How does a small helical protein hold on to a surface that is partly greasy and partly charged? On our target, a BLUF domain-containing protein from Stenotrophomonas, the site mixes helical leucines, valines and alanines with charged side chains and loop backbone. Covering nonpolar groups is generally favorable, but polar groups stripped of water need new partners.

The target sequence: MPLRAVVYASQVAADLSAERLESLAADAARFNRMAGVTGVLLHDGDRFVQYFEGPEDGVASVYERVMQSTSHTDIVELARGRVSSRQFPCWAMHRLPADQLLVGKLARADWSRFKKSGPDDIAGSMWGIDVLAVALAPYVEAA

The starting minibinder: SLEAFESALKEIVEEARGGTREDRRAALKRFRRLIRDNANVTSDDELLTAAVAAYRELRRLLAEDDRRQ

Predicted structure:
């Protein structure tokens, strides 16, 4: 079954409490699990960056839910495309509080490549998927 | 320090290059532990750049193992 991925950035809605965010993330994880979608949600208090992956219909359903959510505004799709394998298969949605520098780097990163890096990659390039993978590396074993 | 972090990354990558499939998987686990133990990596451009470069190499080596199966 072909896999799709989406990554977007958005502004966190005004007055979204930590408690409400936790509830929202739990509801999203349950929905994503039913849709066969895995991924991660990063937040710095002001912005979200979310990467999610799965079968095409599951990803479309999750993205429609994201677009209708009142938890955020100013949604900007950073990339959408095919992936050959899941990057984060262990989580329906892992929520990571992150600093503003990391969220900013992800929002400005090059997302044109979701595929694994090959030997011809340009040295020094900062692909968003690789930055995300490094940021989540400590948590993969805990899952 | 950047130098100590880069040296640790180099050791991890060299373990993966010179080893078996199991050594490469162990190197990836060591990489994850190193990032965990250096929480400032994601907020420091030089550390992050070094970590991403090492991760790319580890991933490349693991992909070569998959082709050998």
């Amino acid at each position: 079954m072909p896999l799709r991925a989406v990554v977007y950035a958005s502004q966190v809605a005004a007055d979204l409490s930590a408690e409400r965010l936790e509830s929202l993330a739990a509801d999203a994880a349950r929905f994503n699990r039913m849709a066969g979608v895995t991924g991660v949600l990063l937040h710095d208090g002001d912005r979200f960056v979310q990467y999610f992956e799965g079968p095409e219909d599951g990803v479309a359903s999750v993205y429609e839910r994201v677009m209708q959510s009142t938890s955020h505004t100013d949604i900007v799709e950073l990339a959408r495309g095919r992936v050959s394998s899941r990057q984060f298969p262990c989580w329906a949605m892992h929520r990571l509080p992150a600093d503003q520098l990391l969220v900013g780097k992800l929002a400005r990163a090059d997302w044109s490549r979701f595929k694994k890096s090959g030997p011809d990659d340009i040295a020094g390039s900062m692909w968003g998927i690789d930055v995300l993978a490094v940021a989540l590396a400590p948590y993969v074993e805990a899952a | 320090s950047l130098e100590a972090f880069e040296s640790a990354l180099k050791e991890i990558v060299e373990e993966a290059r010179g080893g078996t499939r199991e050594d490469r998987r162990a190197a990836l686990k060591r990489f994850r532990r190193l990032i965990r133990d250096n929480a400032n990596v994601t907020s420091d451009d030089e550390l992050l750049t070094a970590a991403v470069a090492a991760y790319r190499e580890l991933r490349r080596l693991l992909a070569e193992d998959d082709r050998r199966q």

Every structure and binding outcome here comes from prediction, and none from measurement. The binder has 69 residues, and every residue numbered higher belongs to the target. Each variant is compared with the parent sequence, the best design so far, and its substitutions are kept only if it does better.

Q: Binder Arg59, in helix 3, rests against target Lys116 and forms a salt bridge with Asp130. Can you tell me if R59K compromises binding?

A: It doesn't; it strengthens predicted binding, and joins the parent sequence. Lys59 keeps both interactions, so its contacts do not explain the gain.

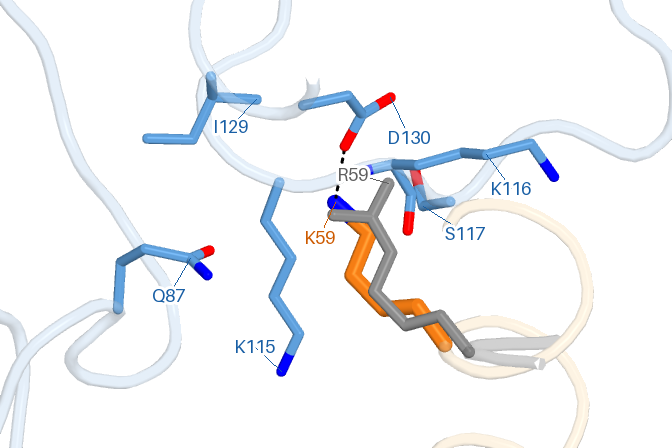
R59K is shown with the old side chain gray, the new one orange, and target residues, including Lys116 and Asp130, blue. Each close-up shows one of several predicted models, with close polar atoms joined by dashes; the text goes by what most predictions agree on, which may be fewer bonds.

Q: Arg56, also in helix 3, touches target Lys116 and Trp127, pairs with Asp130 and hydrogen-bonds to the Ser125 backbone. Might R56H be expected to bind more poorly?

A: Yes, poorer binding is expected. His56 trades those partners for a hydrogen bond to Asp121, and binder Tyr55 loses its bond to Gln87. A new salt bridge from binder Arg32 to Glu141 apparently cannot compensate.

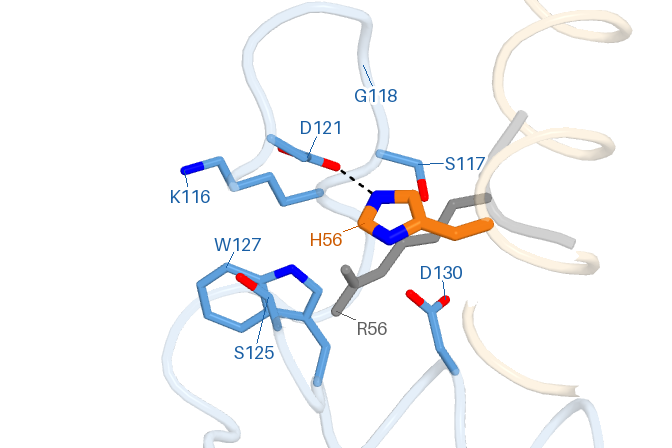
R56H is shown near target Asp121, Ser125 and Asp130.

Q: Lys29 in helix 2 has no regular partner, while in helix 3 Asp45 pairs with target Lys105, Arg56 pairs with Asp130, and Arg60 grazes Lys116 and Pro119. Does K29W+D45Y+R56S+R60L reduce affinity?

A: Yes, predicted affinity decreases. Trp29 meets Ala142, Tyr45 lies against Leu101 and Lys105, Ser56 hydrogen-bonds to Asp130, and Leu60 touches Asp121. Lost salt bridges and hydrogen bonds may outweigh these contacts, though no substitution can be blamed alone.

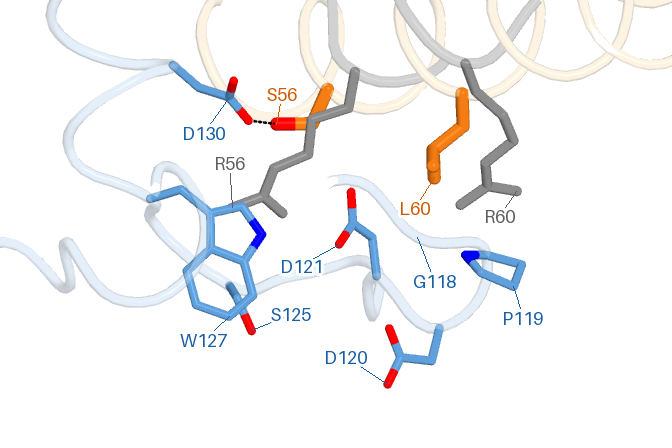
R56S and R60L appear with target Asp121 and Asp130.

Q: Take Lys29 by itself, with no lasting target contact. Can you tell me if K29I compromises binding?

A: No, modelled binding is intact. Ile29 only brushes target Glu141, probably too little to matter, and the parent sequence stays as it is.

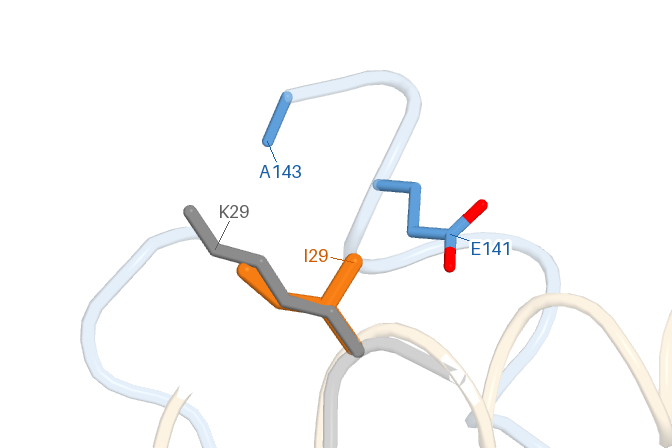
K29I is drawn with target Glu141 and Ala143.

Q: Ile35 in helix 2 covers target Ala137 and Pro138. In the binder's loop, Val41 grazes Val134 and Ser43 grazes Asp99 and Leu101. Tyr55 in helix 3 bonds to Gln87 and lies over Asp130, Ala133 and Val134. Might I35Y+V41M+S43G+Y55W bind more poorly?

A: Yes, far poorer binding is expected. No reliable bound structure emerges, so contacts cannot explain why. Three larger side chains may crowd the target helix.

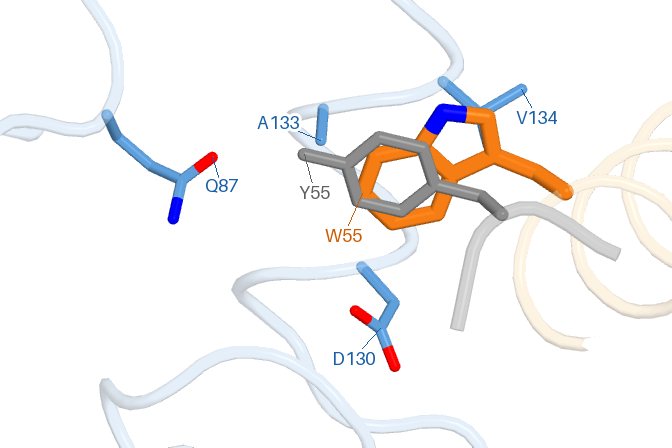
Y55W is shown with target Gln87, Asp130, Ala133 and Val134.

Q: Arg56 links target Asp130 and the Ser125 backbone. Does R56K reduce affinity?

A: No, computed affinity seems steady. Lys56 moves the salt bridge to Asp121 but still bonds to the Ser125 backbone and touches Asp130, which may be enough. Arginine stays.

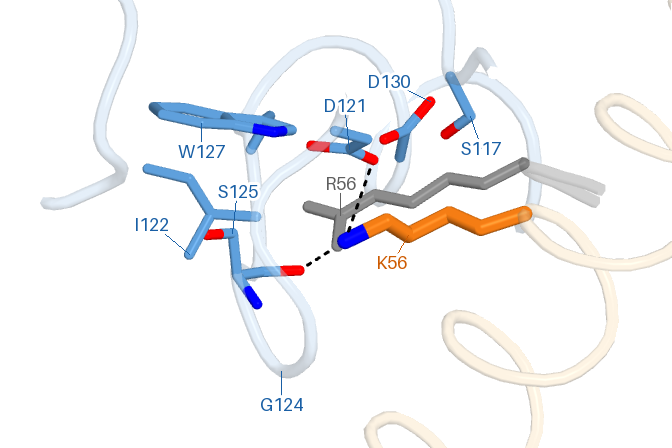
R56K appears with target Asp121, Ser125 and Asp130.

Q: Along helix 3, Ala51 skims target Val134, and Val52 nestles among Met126, Asp130, Val131 and Val134. Tyr55 bonds to Gln87, and Arg56 to Ser125 and Asp130. Can you tell me if A51V+V52L+Y55N+R56I compromises binding?

A: Yes, predicted binding is severely compromised. The binder cannot be placed with confidence. Enlarging two small residues while removing an aromatic ring and the arginine plausibly spoils the fit, but their effects cannot be separated.

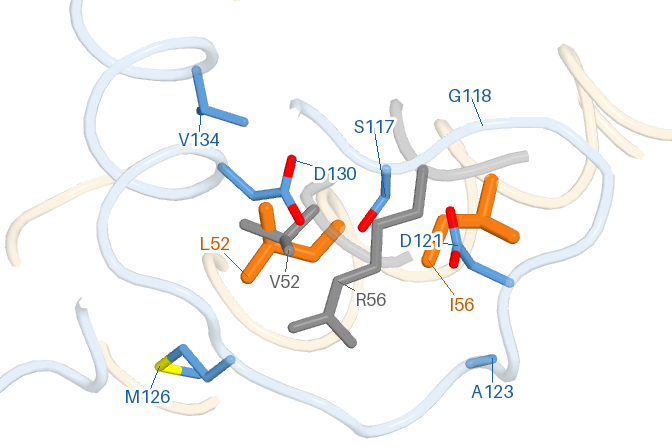
R56I and V52L are drawn with target Met126, Asp130 and Val134.

Q: Besides bonding to Ser125 and Asp130, Arg56 leans on the target's aromatic Trp127. Might R56Y bind more poorly?

A: Yes, weaker binding is predicted. Like histidine, Tyr56 bonds to Asp121 instead, and Tyr55 loses its bond to Gln87. A rigid ring seems ill suited to reaching arginine's partners.

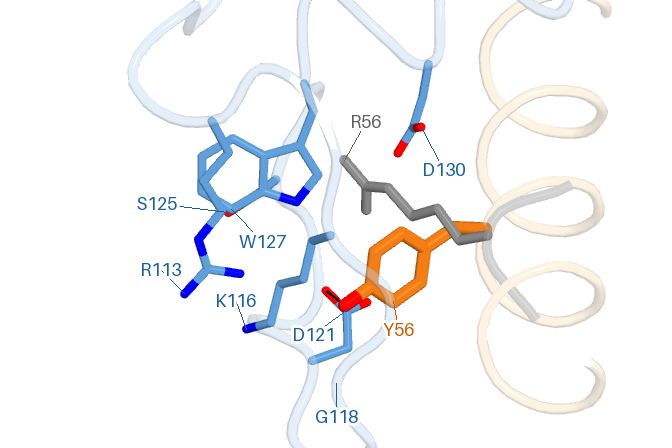
R56Y is shown with target Asp121, Trp127 and Asp130.

Q: Thr49 in helix 3 makes only glancing contact with target Met126. Does T49R reduce affinity?

A: No, predicted affinity is about the same. The longer Arg49 lies against Met126, but this added contact apparently earns little, and threonine stays.

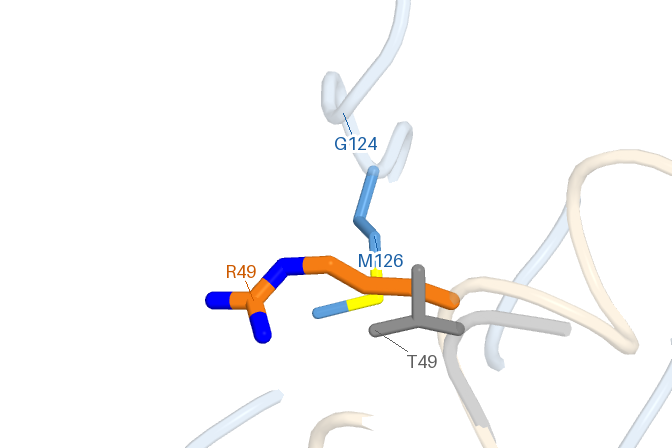
T49R appears with target Gly124 and Met126.

Q: Lys29 is unengaged, Arg32 in helix 2 rests on target Ala137 and Val140, Ala51 skims Val134, and Arg56 pairs with Asp130. Can you tell me if K29V+R32I+A51E+R56L compromises binding?

A: Yes, modelled binding suffers greatly, leaving no trustworthy complex to inspect. Glu51 may put a charge beside nonpolar Val134, and the Leu56 side chain cannot hydrogen-bond, but either explanation is conjecture.

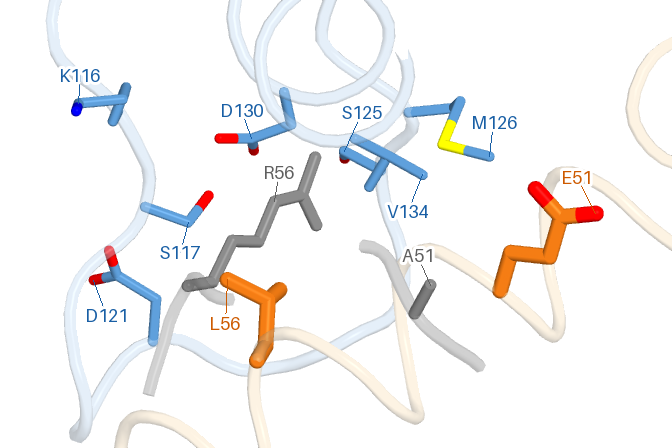
R56L and A51E are shown with target Ser125, Asp130 and Val134.

Q: Val52 sits against target Met126, Asp130, Val131 and Val134, a largely nonpolar patch. Might V52W bind more poorly?

A: Yes, much poorer binding is expected. Trp52 reaches Ser117 but loses Val131, and the binder shifts. Arg32 gains backbone hydrogen bonds to Ala137 and Val140, while binder Phe31 leaves Val134 and Tyr55 loses Gln87 and Asp130. The indole is probably too bulky here.

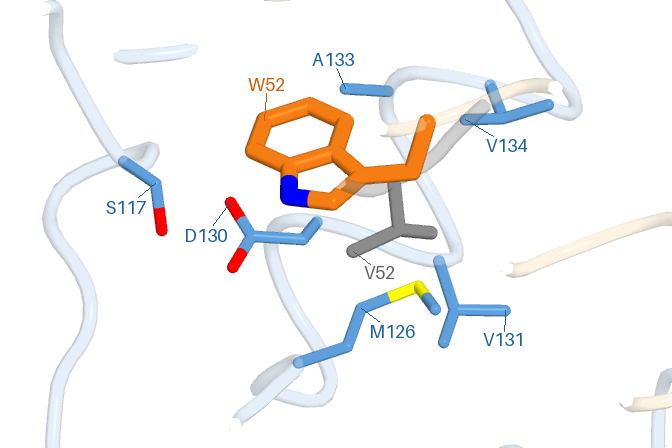
V52W is drawn with target Ser117, Met126, Val131 and Val134.

Q: Arg60 lightly touches target Lys116 and Pro119. Does reversing its charge with R60D reduce affinity?

A: No, modelled affinity holds steady. Asp60 finds no lasting partner, suggesting that this position contributes little. The parent sequence is unchanged.

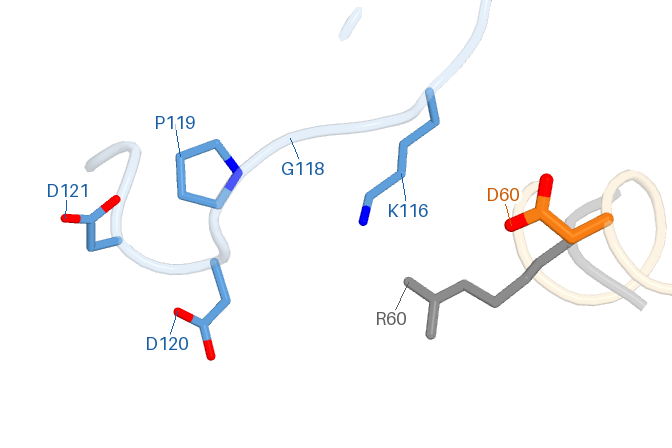
R60D appears with target Lys116 and Pro119.

Q: Arg36 in helix 2 rests on target Pro138, Ser43 grazes Asp99 and Leu101, Arg56 bonds to Ser125 and Asp130, and Arg60 brushes Lys116 and Pro119. Can you tell me if R36K+S43T+R56M+R60A compromises binding?

A: Yes, predicted binding is compromised. Lys36 keeps Pro138, Thr43 meets Asp99, and Ala60 meets Gly118. Met56 touches Asp130 without polar bonds, a plausible cost that this variant does not isolate.

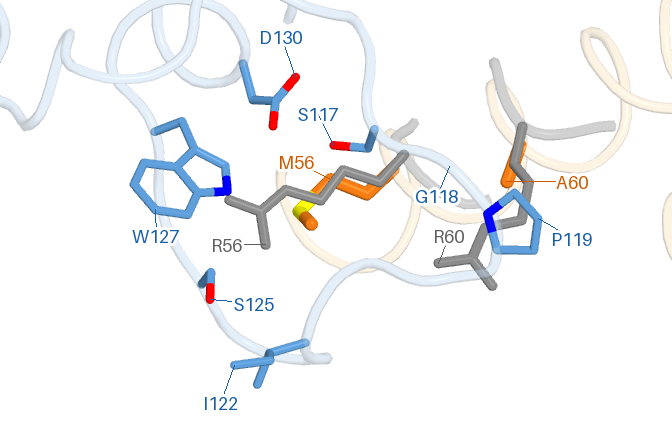
R56M and R60A are shown with target Gly118, Ser125 and Asp130.

Q: Ile35 and Arg36 both contact target Pro138, while Arg56 and Lys59 both pair with Asp130. Might I35K+R36E+R56M+K59H bind more poorly?

A: Yes, far poorer binding is predicted, with no dependable bound arrangement. Placing a charge at nonpolar position 35 while removing both of Asp130's salt-bridge partners could undermine two regions at once.

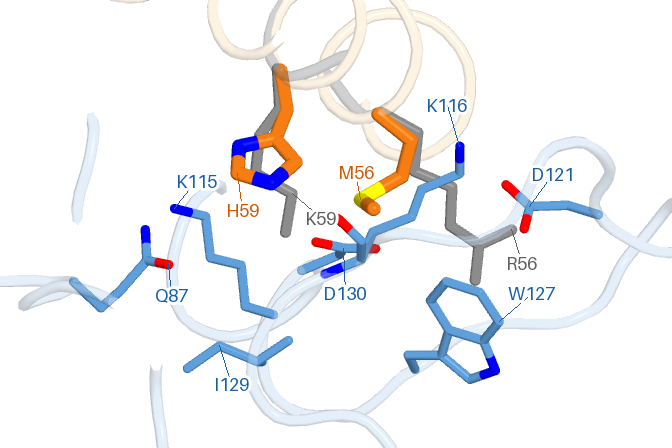
R56M and K59H, laid onto the earlier design's pose, appear with target Lys116, Trp127 and Asp130.

Q: Arg56 offers a charge to target Asp130 and a hydrogen bond to the Ser125 backbone. Does R56Q reduce affinity?

A: No, predicted affinity increases, and R56Q enters the parent sequence. Gln56 hydrogen-bonds to Asp130 and to the backbone of Gly124 and Ser125. Its neutral amide may satisfy these groups at a lower cost of shedding water.

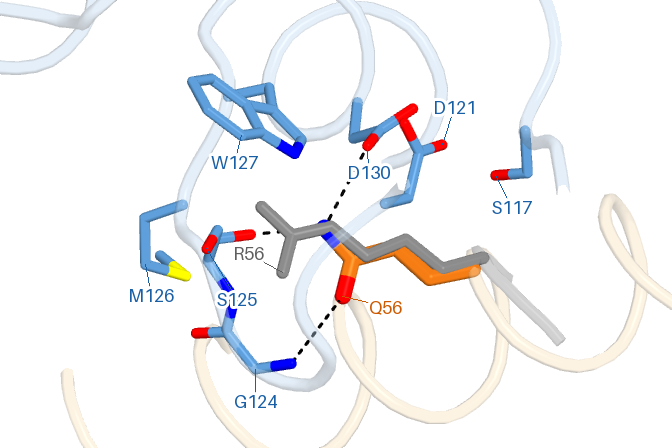
R56Q is drawn with target Gly124, Ser125 and Asp130.

Q: Arg21 and Lys29 in helix 2 and Asp66 in helix 3 lack regular target partners, and Ser43 only grazes Asp99 and Leu101. Can you tell me if R21P+K29R+S43V+D66K compromises binding?

A: It doesn't; modelled binding strengthens, and all four are carried forward. Val43 settles against Asp99 and Leu101, while the others remain unengaged. Better nonpolar contact is a reasonable guess, but the credit belongs to the set.

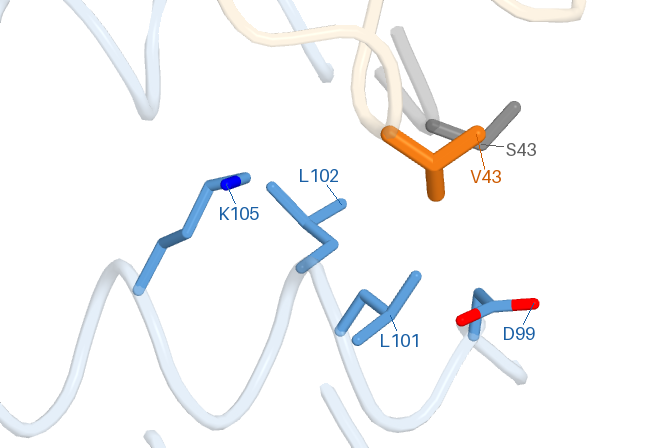
S43V is shown with target Asp99 and Leu101.

Q: In this parent sequence, Gln56 hydrogen-bonds to target Asp130 and the Ser125 backbone. Might Q56R bind more poorly?

A: Yes, poorer binding is expected, so glutamine stays. Arg56 keeps the Ser125 bond, regains its salt bridge and Trp127 contact, and bonds to Ser117, while Tyr55 loses contact with Asp130. These contacts do not readily explain the decline, though arginine may disturb its neighbor.

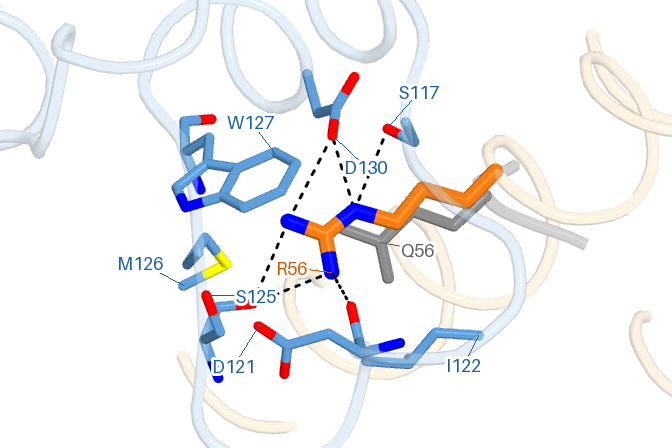
Q56R appears with target Ser117, Ser125, Trp127 and Asp130.

The best design overall carries R21P+K29R+S43V+R56Q+R59K+D66K. It is predicted to bind far better than the starting minibinder, with a confidently modelled interface.

Its sequence: SLEAFESALKEIVEEARGGTPEDRRAALRRFRRLIRDNANVTVDDELLTAAVAAYQELKRLLAEDKRRQ

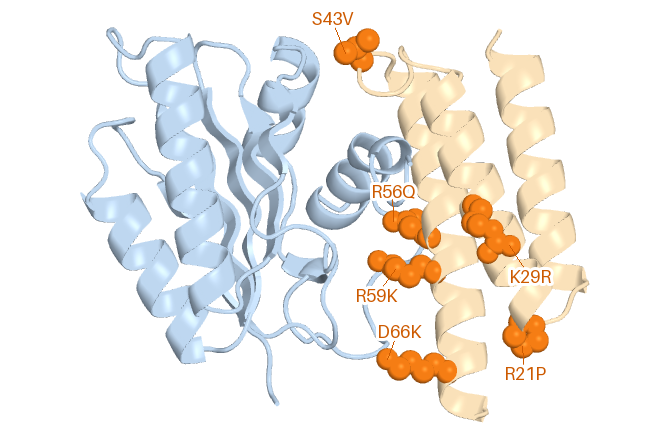
The final complex is shown with the target pale blue, the binder pale orange, and side chains that differ from the start as orange spheres.

What, then, does this target want? The predictions favor a close-fitting, mostly nonpolar face. Binder Phe31, Ile35, Leu48, Val52 and Tyr55 cover target Met126 and the helix from Asp130 to Pro138, flanked by Arg32 and Arg36, with Tyr55 also bonding to Gln87. Thr42 and Val43 extend the contact to Leu102 and Leu101. Of these binder positions, only 52 is tested alone, and there compact valine far outperforms tryptophan.

Among the polar contacts, the favored design pairs Asp45 with target Lys105, and lysine at 59 with Asp130. Position 56 does best with a flexible hydrogen-bond donor that reaches the Ser125 backbone and stays against Asp130: glutamine first, then arginine or lysine. Positions 29, 49 and 60 tolerate the single substitutions tried. The predictions argue against rings at 56, great bulk at 52, and remodelling several core positions at once.